Side-chain replacements in a nanobody against 6-carboxy-5,6,7,8-tetrahydropterin synthase

The target is bacterial 6-carboxy-5,6,7,8-tetrahydropterin synthase: MSYTIKIRQRFSAAHFLRSYKGKCESIHGHNYIVEVCLRGDKLKKIGLLYDFNEVKEAIKKILPDHQLLNKTLSFNPTCENLARYFYDKLKKNYPVTKVTVWETLDTGAEYEE

The starting nanobody, numbered sequentially along its chain, is: QVQLQESGGGLVQAGGSLRLSCAGSGRTSEIFLMAWFRQAPGKEREFVSSILVSNDYTVYRDSVKGRFTIARDNAANAVYLQMNSLKPEDTAVYYCAAFLDNGNSFYWGQGTQVTVSS

Co-folded model of the target and the binder:
Amino acid sequence: MSYTIKIRQRFSAAHFLRSYKGKCESIHGHNYIVEVCLRGDKLKKIGLLYDFNEVKEAIKKILPDHQLLNKTLSFNPTCENLARYFYDKLKKNYPVTKVTVWETLDTGAEYEE
Amino acid sequence: QVQLQESGGGLVQAGGSLRLSCAGSGRTSEIFLMAWFRQAPGKEREFVSSILVSNDYTVYRDSVKGRFTIARDNAANAVYLQMNSLKPEDTAVYYCAAFLDNGNSFYWGQGTQVTVSS
């Protein structure tokens, strides 16, 4: 028996696209939605697995908000790569099971282990 | 909503210079990215340059790098495109664009014509 809590956060960022020759060809802005799932077996005495505000703050600290992702990150900032990146960053301190990144309301990617 | 108004277009001879301006009104405090695009007759709209509001980081299309400079004026809620060493292939309608927090797409200006004669 286990509990899963889910936290969604938004961030806004830009990224550029390059041609196969590496030339900058366009720029896109996105309002991303990041959903983080934490799993645990035991609730605290007050009935919480984690304090949502504490977890939201931890997530907010790792989000590349209002940044150019190609400069800030060392990898191509696809939804797939962002999902894994956030998973790896949060897993260090939290029992993360899944991270989902939406670049629009309709399209996204998720990473789980 | 954001409204964007371009100015500064016109006719110039090759090798000349023009400075485009784009003034924003409305929800301008929510803008996090401003950009210039251009569209030549019979061609698709193409990226020219952008500036990130948070730190003024700039990106340029390779064909204009070194010739064009984008800059922003916080006090005026404006972005500028300084275009030097203009070439006939720079002839296009130039559009200012802005992307907002919680927006789903760019907001566009009406465009300003730049014509570079040989």

All structures and binding effects described here, however plausible, are computed predictions and not measurements.

1. The first variant combines p.Leu33Tyr, p.Leu52Arg and p.Asp101His. In the nanobody, Leu33 (CDR1) packs against target Ala14 and Ile27, Leu52 (CDR2) against target Gln67 and Leu68, and Asp101 (CDR3) hydrogen-bonds to target His66. The combination is expected to hurt binding severely, and no reliable pose emerges. Bulkier, more polar side chains may fit the leucine sites poorly, though no replacement is isolated.

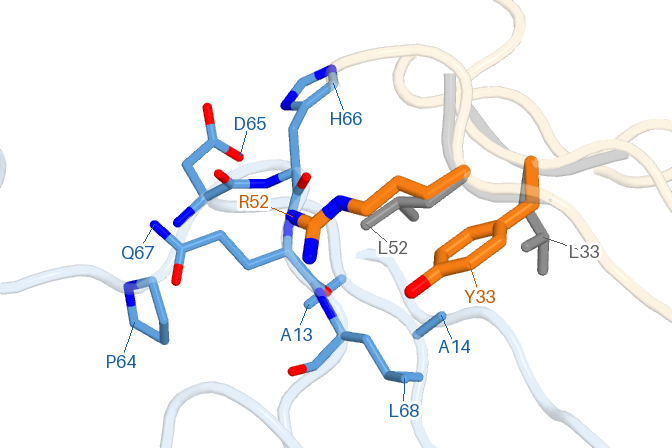
The variant is laid onto the earlier pose to show p.Leu33Tyr and p.Leu52Arg near target Ala14, Gln67 and Leu68, with old side chains gray, new ones orange and target residues blue. Only one of the repeated predictions is pictured each time, with dashes for its possible hydrogen bonds; only those that persist from model to model count as bonds in the text.

2. Next come p.Leu33Ile, p.Phe99Leu and p.Asn102Asp. Leu33 contacts target Ala14 and Ile27; in CDR3, Phe99 rests on target Gly29 and His30, while Asn102 hydrogen-bonds to target Arg10 and, through its backbone, Asn31. These are expected to hurt greatly, leaving the complex uncertain. Altered branching, a missing ring or the added charge could each be responsible.

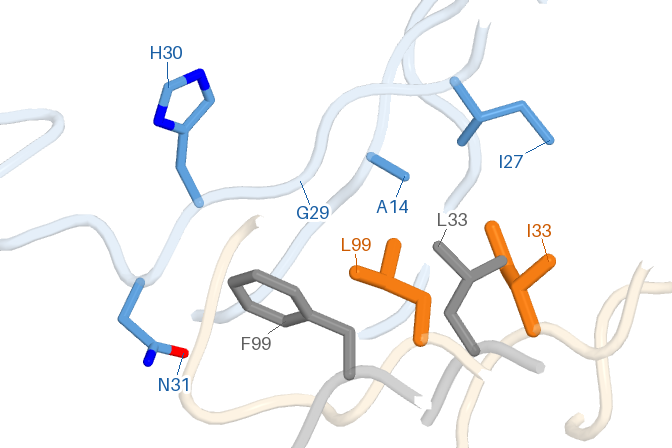
Replacements p.Leu33Ile and p.Phe99Leu appear with target Ala14, Ile27, Gly29 and His30.

3. Replacement p.Tyr57Asp changes a CDR2 ring lying against target Leu68 and Lys71, and p.Asp101Thr changes the hydrogen-bond partner of target His66. The pair is expected to help and enters the parent sequence. Asp57 forms a salt bridge with target Lys71, while Thr101 only grazes the target. Nanobody Val59 gains contact with target Leu68, and nanobody Phe32 loses target Ala14. Charge pairing is a plausible source of the gain, but Thr101 may contribute.

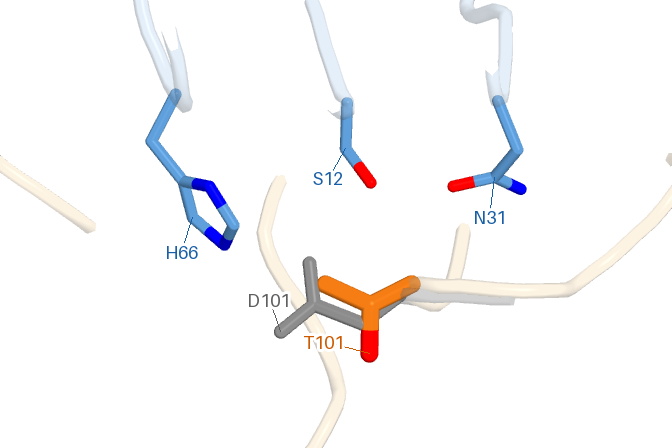
Replacement p.Asp101Thr is shown with target Ser12, Asn31 and His66.

4. This variant carries p.Leu52Phe, at the contact with target Gln67 and Leu68, and p.Asp57Tyr, at the salt bridge to target Lys71. A large loss of binding is expected, and the nanobody cannot be placed reliably. Since the starting design accommodates Tyr57, crowding by Phe52 is a reasonable suspect, perhaps compounded by the lost charge.

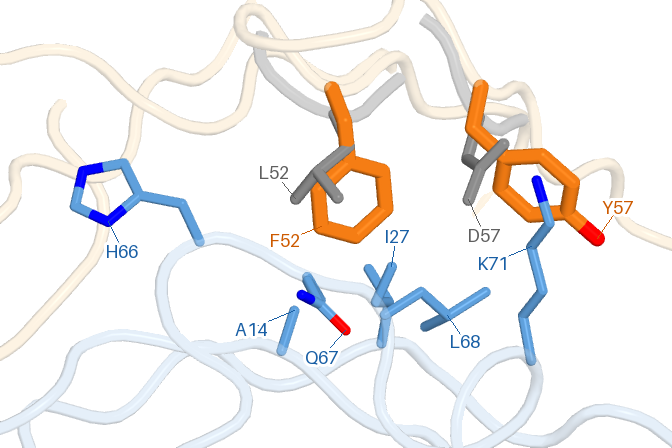
Replacements p.Leu52Phe and p.Asp57Tyr appear with target Gln67, Leu68 and Lys71.

5. The single replacement p.Gly103Pro alters a CDR3 residue whose backbone hydrogen-bonds to target Asn31. It is expected to hurt severely, with no dependable pose. Proline lacks an amide hydrogen and restricts backbone angles, so it probably disrupts the loop's fit along this target strand.

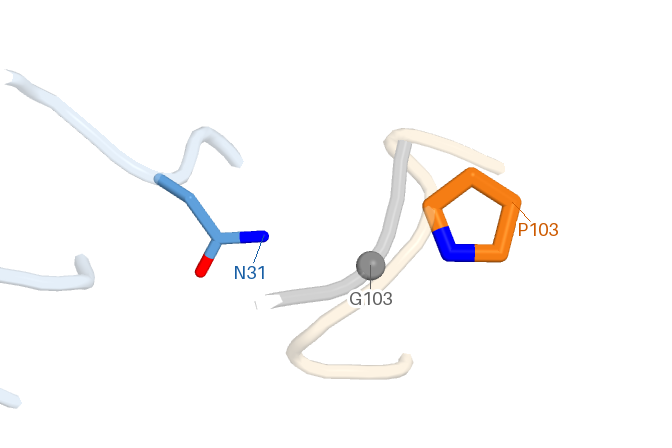
Replacement p.Gly103Pro is shown with target Asn31.

6. Nearby, p.Leu100Asn changes another residue that binds target Asn31 through its backbone. This is expected to help, and Asn100 joins the parent sequence. The same hydrogen bond remains, so the contacts do not explain the gain. A polar side chain may simply suit a site where leucine has nothing on the target to pack against.

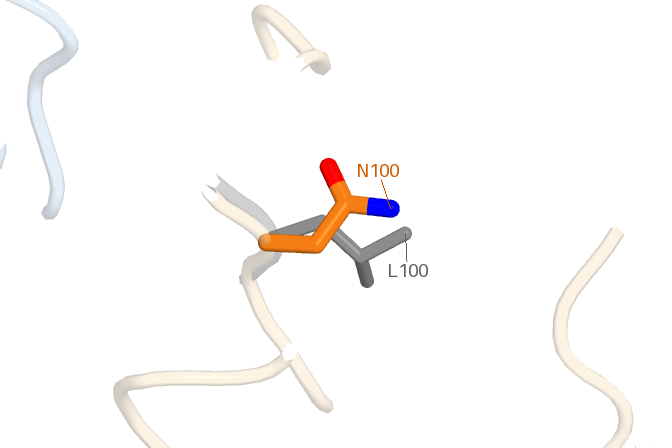
Replacement p.Leu100Asn is shown, with no target residue close enough to draw.

7. Here p.Val59Tyr, p.Phe99Thr and p.Thr101His are combined. Val59 in CDR2 touches target Phe16 and Leu68, Phe99 covers target Gly29 and His30, and the Thr101 backbone now bonds to target Arg10 and Asn31. The set is expected to hurt badly and yields no credible pose. Enlarging two small side chains while removing a ring may spoil the fit in several places.

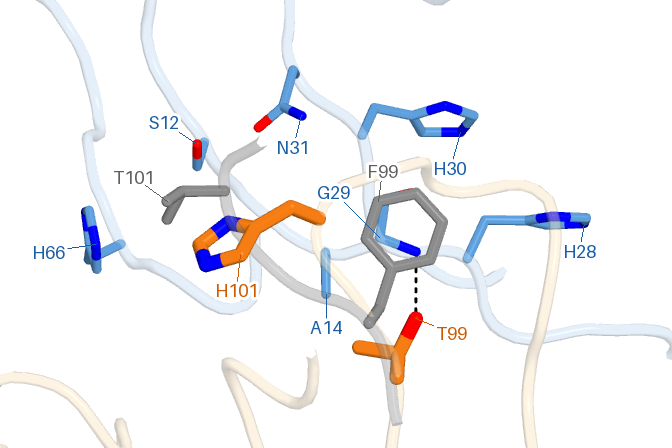
Replacements p.Thr101His and p.Phe99Thr appear with target Gly29, His30, Asn31 and His66.

8. Replacements p.Ser54Gln and p.Gly103Ala affect two hydrogen-bonding residues: Ser54 in CDR2 binds the backbone of target His66, and Gly103 binds target Asn31. Together they are expected to hurt. Gln54 and nanobody Phe32 pack against target His66, Ala103 keeps the backbone bond, and the Asp57 salt bridge, absent from the current parent's model, reappears. The contacts leave the loss unexplained, though alanine may strain the loop.

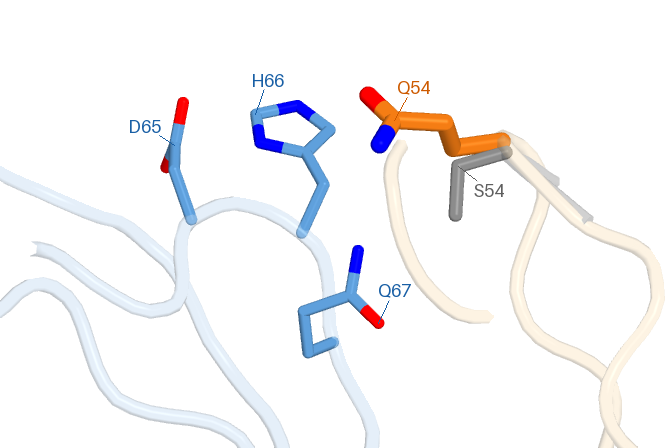
Replacement p.Ser54Gln is shown with target Asp65, His66 and Gln67.

9. Now p.Gly103Ala accompanies p.Asn102Tyr. In the parent sequence, Gly103 bonds to target Asn31, which Asn102 by now only brushes. This pair is expected to hurt, although both contacts persist. Ala103 is common to this variant and the previous one, suggesting a cost in backbone conformation.

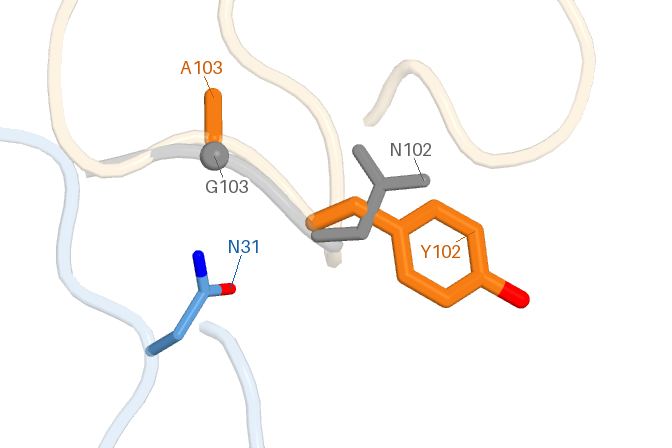
Replacements p.Gly103Ala and p.Asn102Tyr appear with target Asn31.

10. Replacement p.Ser54Gln, at the bond to the target His66 backbone, is paired with p.Asn104Thr, at a CDR3 position without lasting target contact. The expected effect is neutral, and the parent sequence stands. Gln54 and nanobody Phe32 pack against target His66, while Thr104 stays clear. The new packing may offset the lost hydrogen bond.

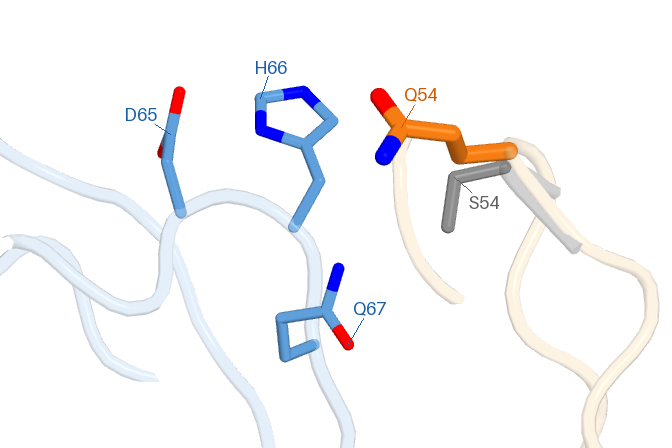
Replacement p.Ser54Gln appears beside target Asp65, His66 and Gln67.

11. This variant joins p.Ser54Gln, p.Asp56Gly and p.Asn102Tyr. Ser54 bonds to the target His66 backbone, Asp56 in CDR2 has no persistent contact, and Asn102 skims target Asn31. The combination is expected to help, and all three enter the parent sequence. Gln54 packs against target His66, Gly56 makes no steady contact, Tyr102 remains peripheral, and Asp57 regains its salt bridge to target Lys71. Glycine may let CDR2 settle more favorably, but its contribution is not isolated.

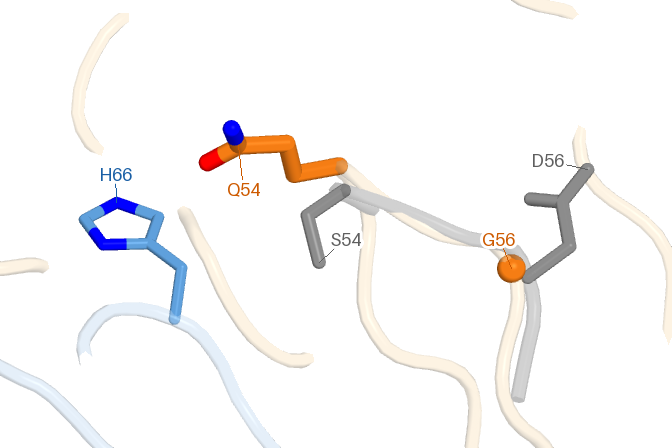
Replacements p.Ser54Gln and p.Asp56Gly are shown with target His66.

12. Replacement p.Gly103Ala is now made alone, at the backbone bond to target Asn31. It is expected to hurt severely, and the pose becomes unreliable. One methyl group thus suffices for a loss, milder in variants 8 and 9. Together with the proline result, this suggests that the loop needs glycine's small size or conformational freedom.

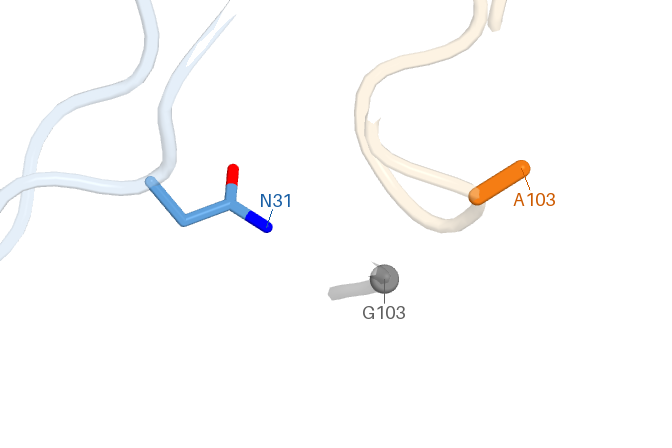
Replacement p.Gly103Ala is shown with target Asn31.

13. Replacements p.Asp57Thr and p.Phe99Asn alter the partners of target Lys71 and Gly29, respectively. They are expected to hurt. Thr57 touches target Leu68 and forms no salt bridge, while Asn99 packs against target Gly29 and bonds to its backbone. Nanobody Phe32 also reaches target Gly29, but nanobody Leu33 loses target Ile27. The new hydrogen bond apparently cannot repay the lost charge pair and nonpolar packing.

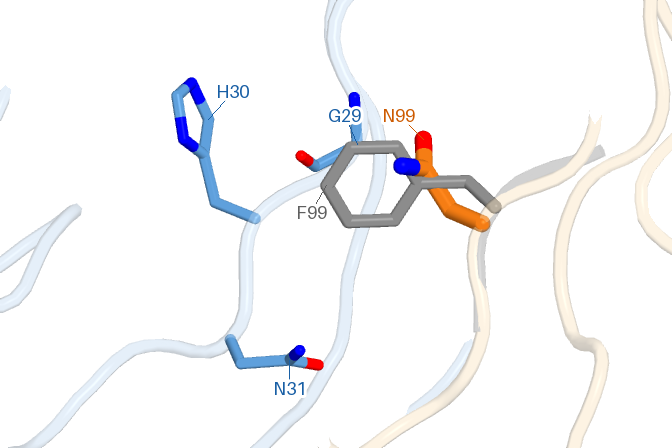
Replacement p.Phe99Asn appears with target Gly29, His30 and Asn31.

14. On its own, p.Asn104Thr changes a residue with no stable target contact. It is expected to make little difference and is not retained. Thr104 likewise stays off the target, which probably explains the tolerance.

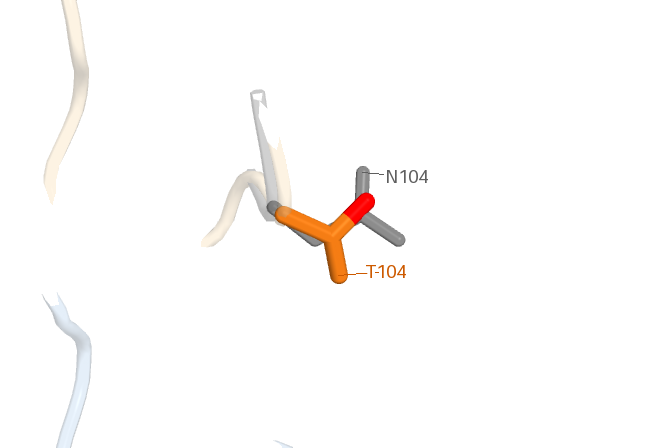
Replacement p.Asn104Thr is shown, with no target residue near enough to draw.

15. Three phenylalanines change in p.Phe32Trp, p.Phe99Leu and p.Phe106Tyr. Phe32 in CDR1 lies against target Ser12 and Ala13, Phe99 against target Gly29, and Phe106 in CDR3 just reaches target Ile27. The variant is expected to hurt greatly, and no trustworthy pose results. Tryptophan may be too large, or leucine a poor substitute for a flat ring over the target's glycine.

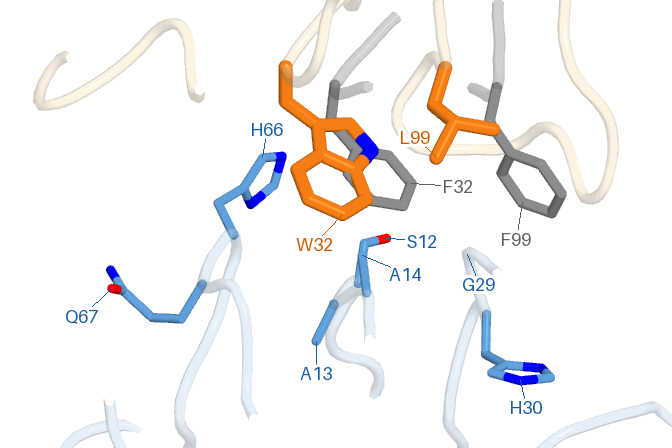
Replacements p.Phe32Trp and p.Phe99Leu appear with target Ser12, Ala13, Gly29 and His30.

16. Replacements p.Asn55Ser, p.Asp57Tyr and p.Phe106Tyr are combined. Asn55 in CDR2 lightly touches target His66 and Gln67, Asp57 pairs with target Lys71, and Phe106 grazes target Ile27. The changes are expected to hurt. Ser55 loses contact, Tyr57 packs against target Leu68 and Lys71, and Tyr106 bonds to the target Ile27 backbone. Nanobody Phe32 gains target His66, but nanobody Phe37 and Val59 lose target Ile27 and Leu68, respectively. The lost salt bridge and packing probably outweigh the additions.

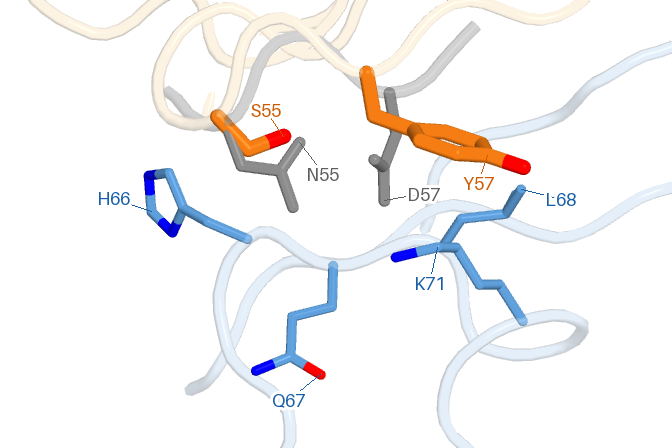
Replacements p.Asp57Tyr and p.Asn55Ser appear with target His66, Gln67, Leu68 and Lys71.

The best design is variant 11, carrying p.Ser54Gln, p.Asp56Gly, p.Asp57's replacement of tyrosine (p.Tyr57Asp), p.Leu100Asn, p.Asp101Thr and p.Asn102Tyr. It is predicted to bind far better than the starting nanobody, with moderate confidence in the modelled interface.

Its sequence is: QVQLQESGGGLVQAGGSLRLSCAGSGRTSEIFLMAWFRQAPGKEREFVSSILVQNGDTVYRDSVKGRFTIARDNAANAVYLQMNSLKPEDTAVYYCAAFNTYGNSFYWGQGTQVTVSS

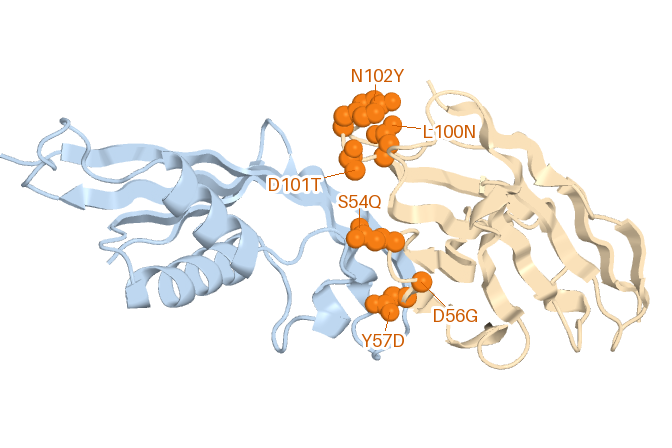
The final complex shows the target in pale blue and the nanobody in pale orange, with side chains that differ from the start as orange spheres.

For this target, the predictions favor a CDR3 whose backbone hydrogen-bonds to target Asn31 from nanobody positions 100, 101 and 103. The clearest preferences, each tested alone, are glycine over alanine or proline at 103 and asparagine over leucine at 100. Threonine suits 101, while 104 accepts asparagine or threonine.

They also favor keeping the nonpolar contacts: nanobody Leu33, framework Phe37 and framework Phe47 around target Ile27; Leu52 and Val59 at target Leu68; Phe32 over target Ser12 and Ala13; and Phe99 over target Gly29. In CDR2, they favor aspartate at 57 opposite target Lys71, and accept Gln54 against target His66 alongside Gly56.

Changes to avoid include larger side chains at nanobody positions 32, 33, 52 and 59, histidine at 101, and loss of the ring at 99 or the charge at 57. These cautions rest on combined replacements and are less certain than the preference for Gly103.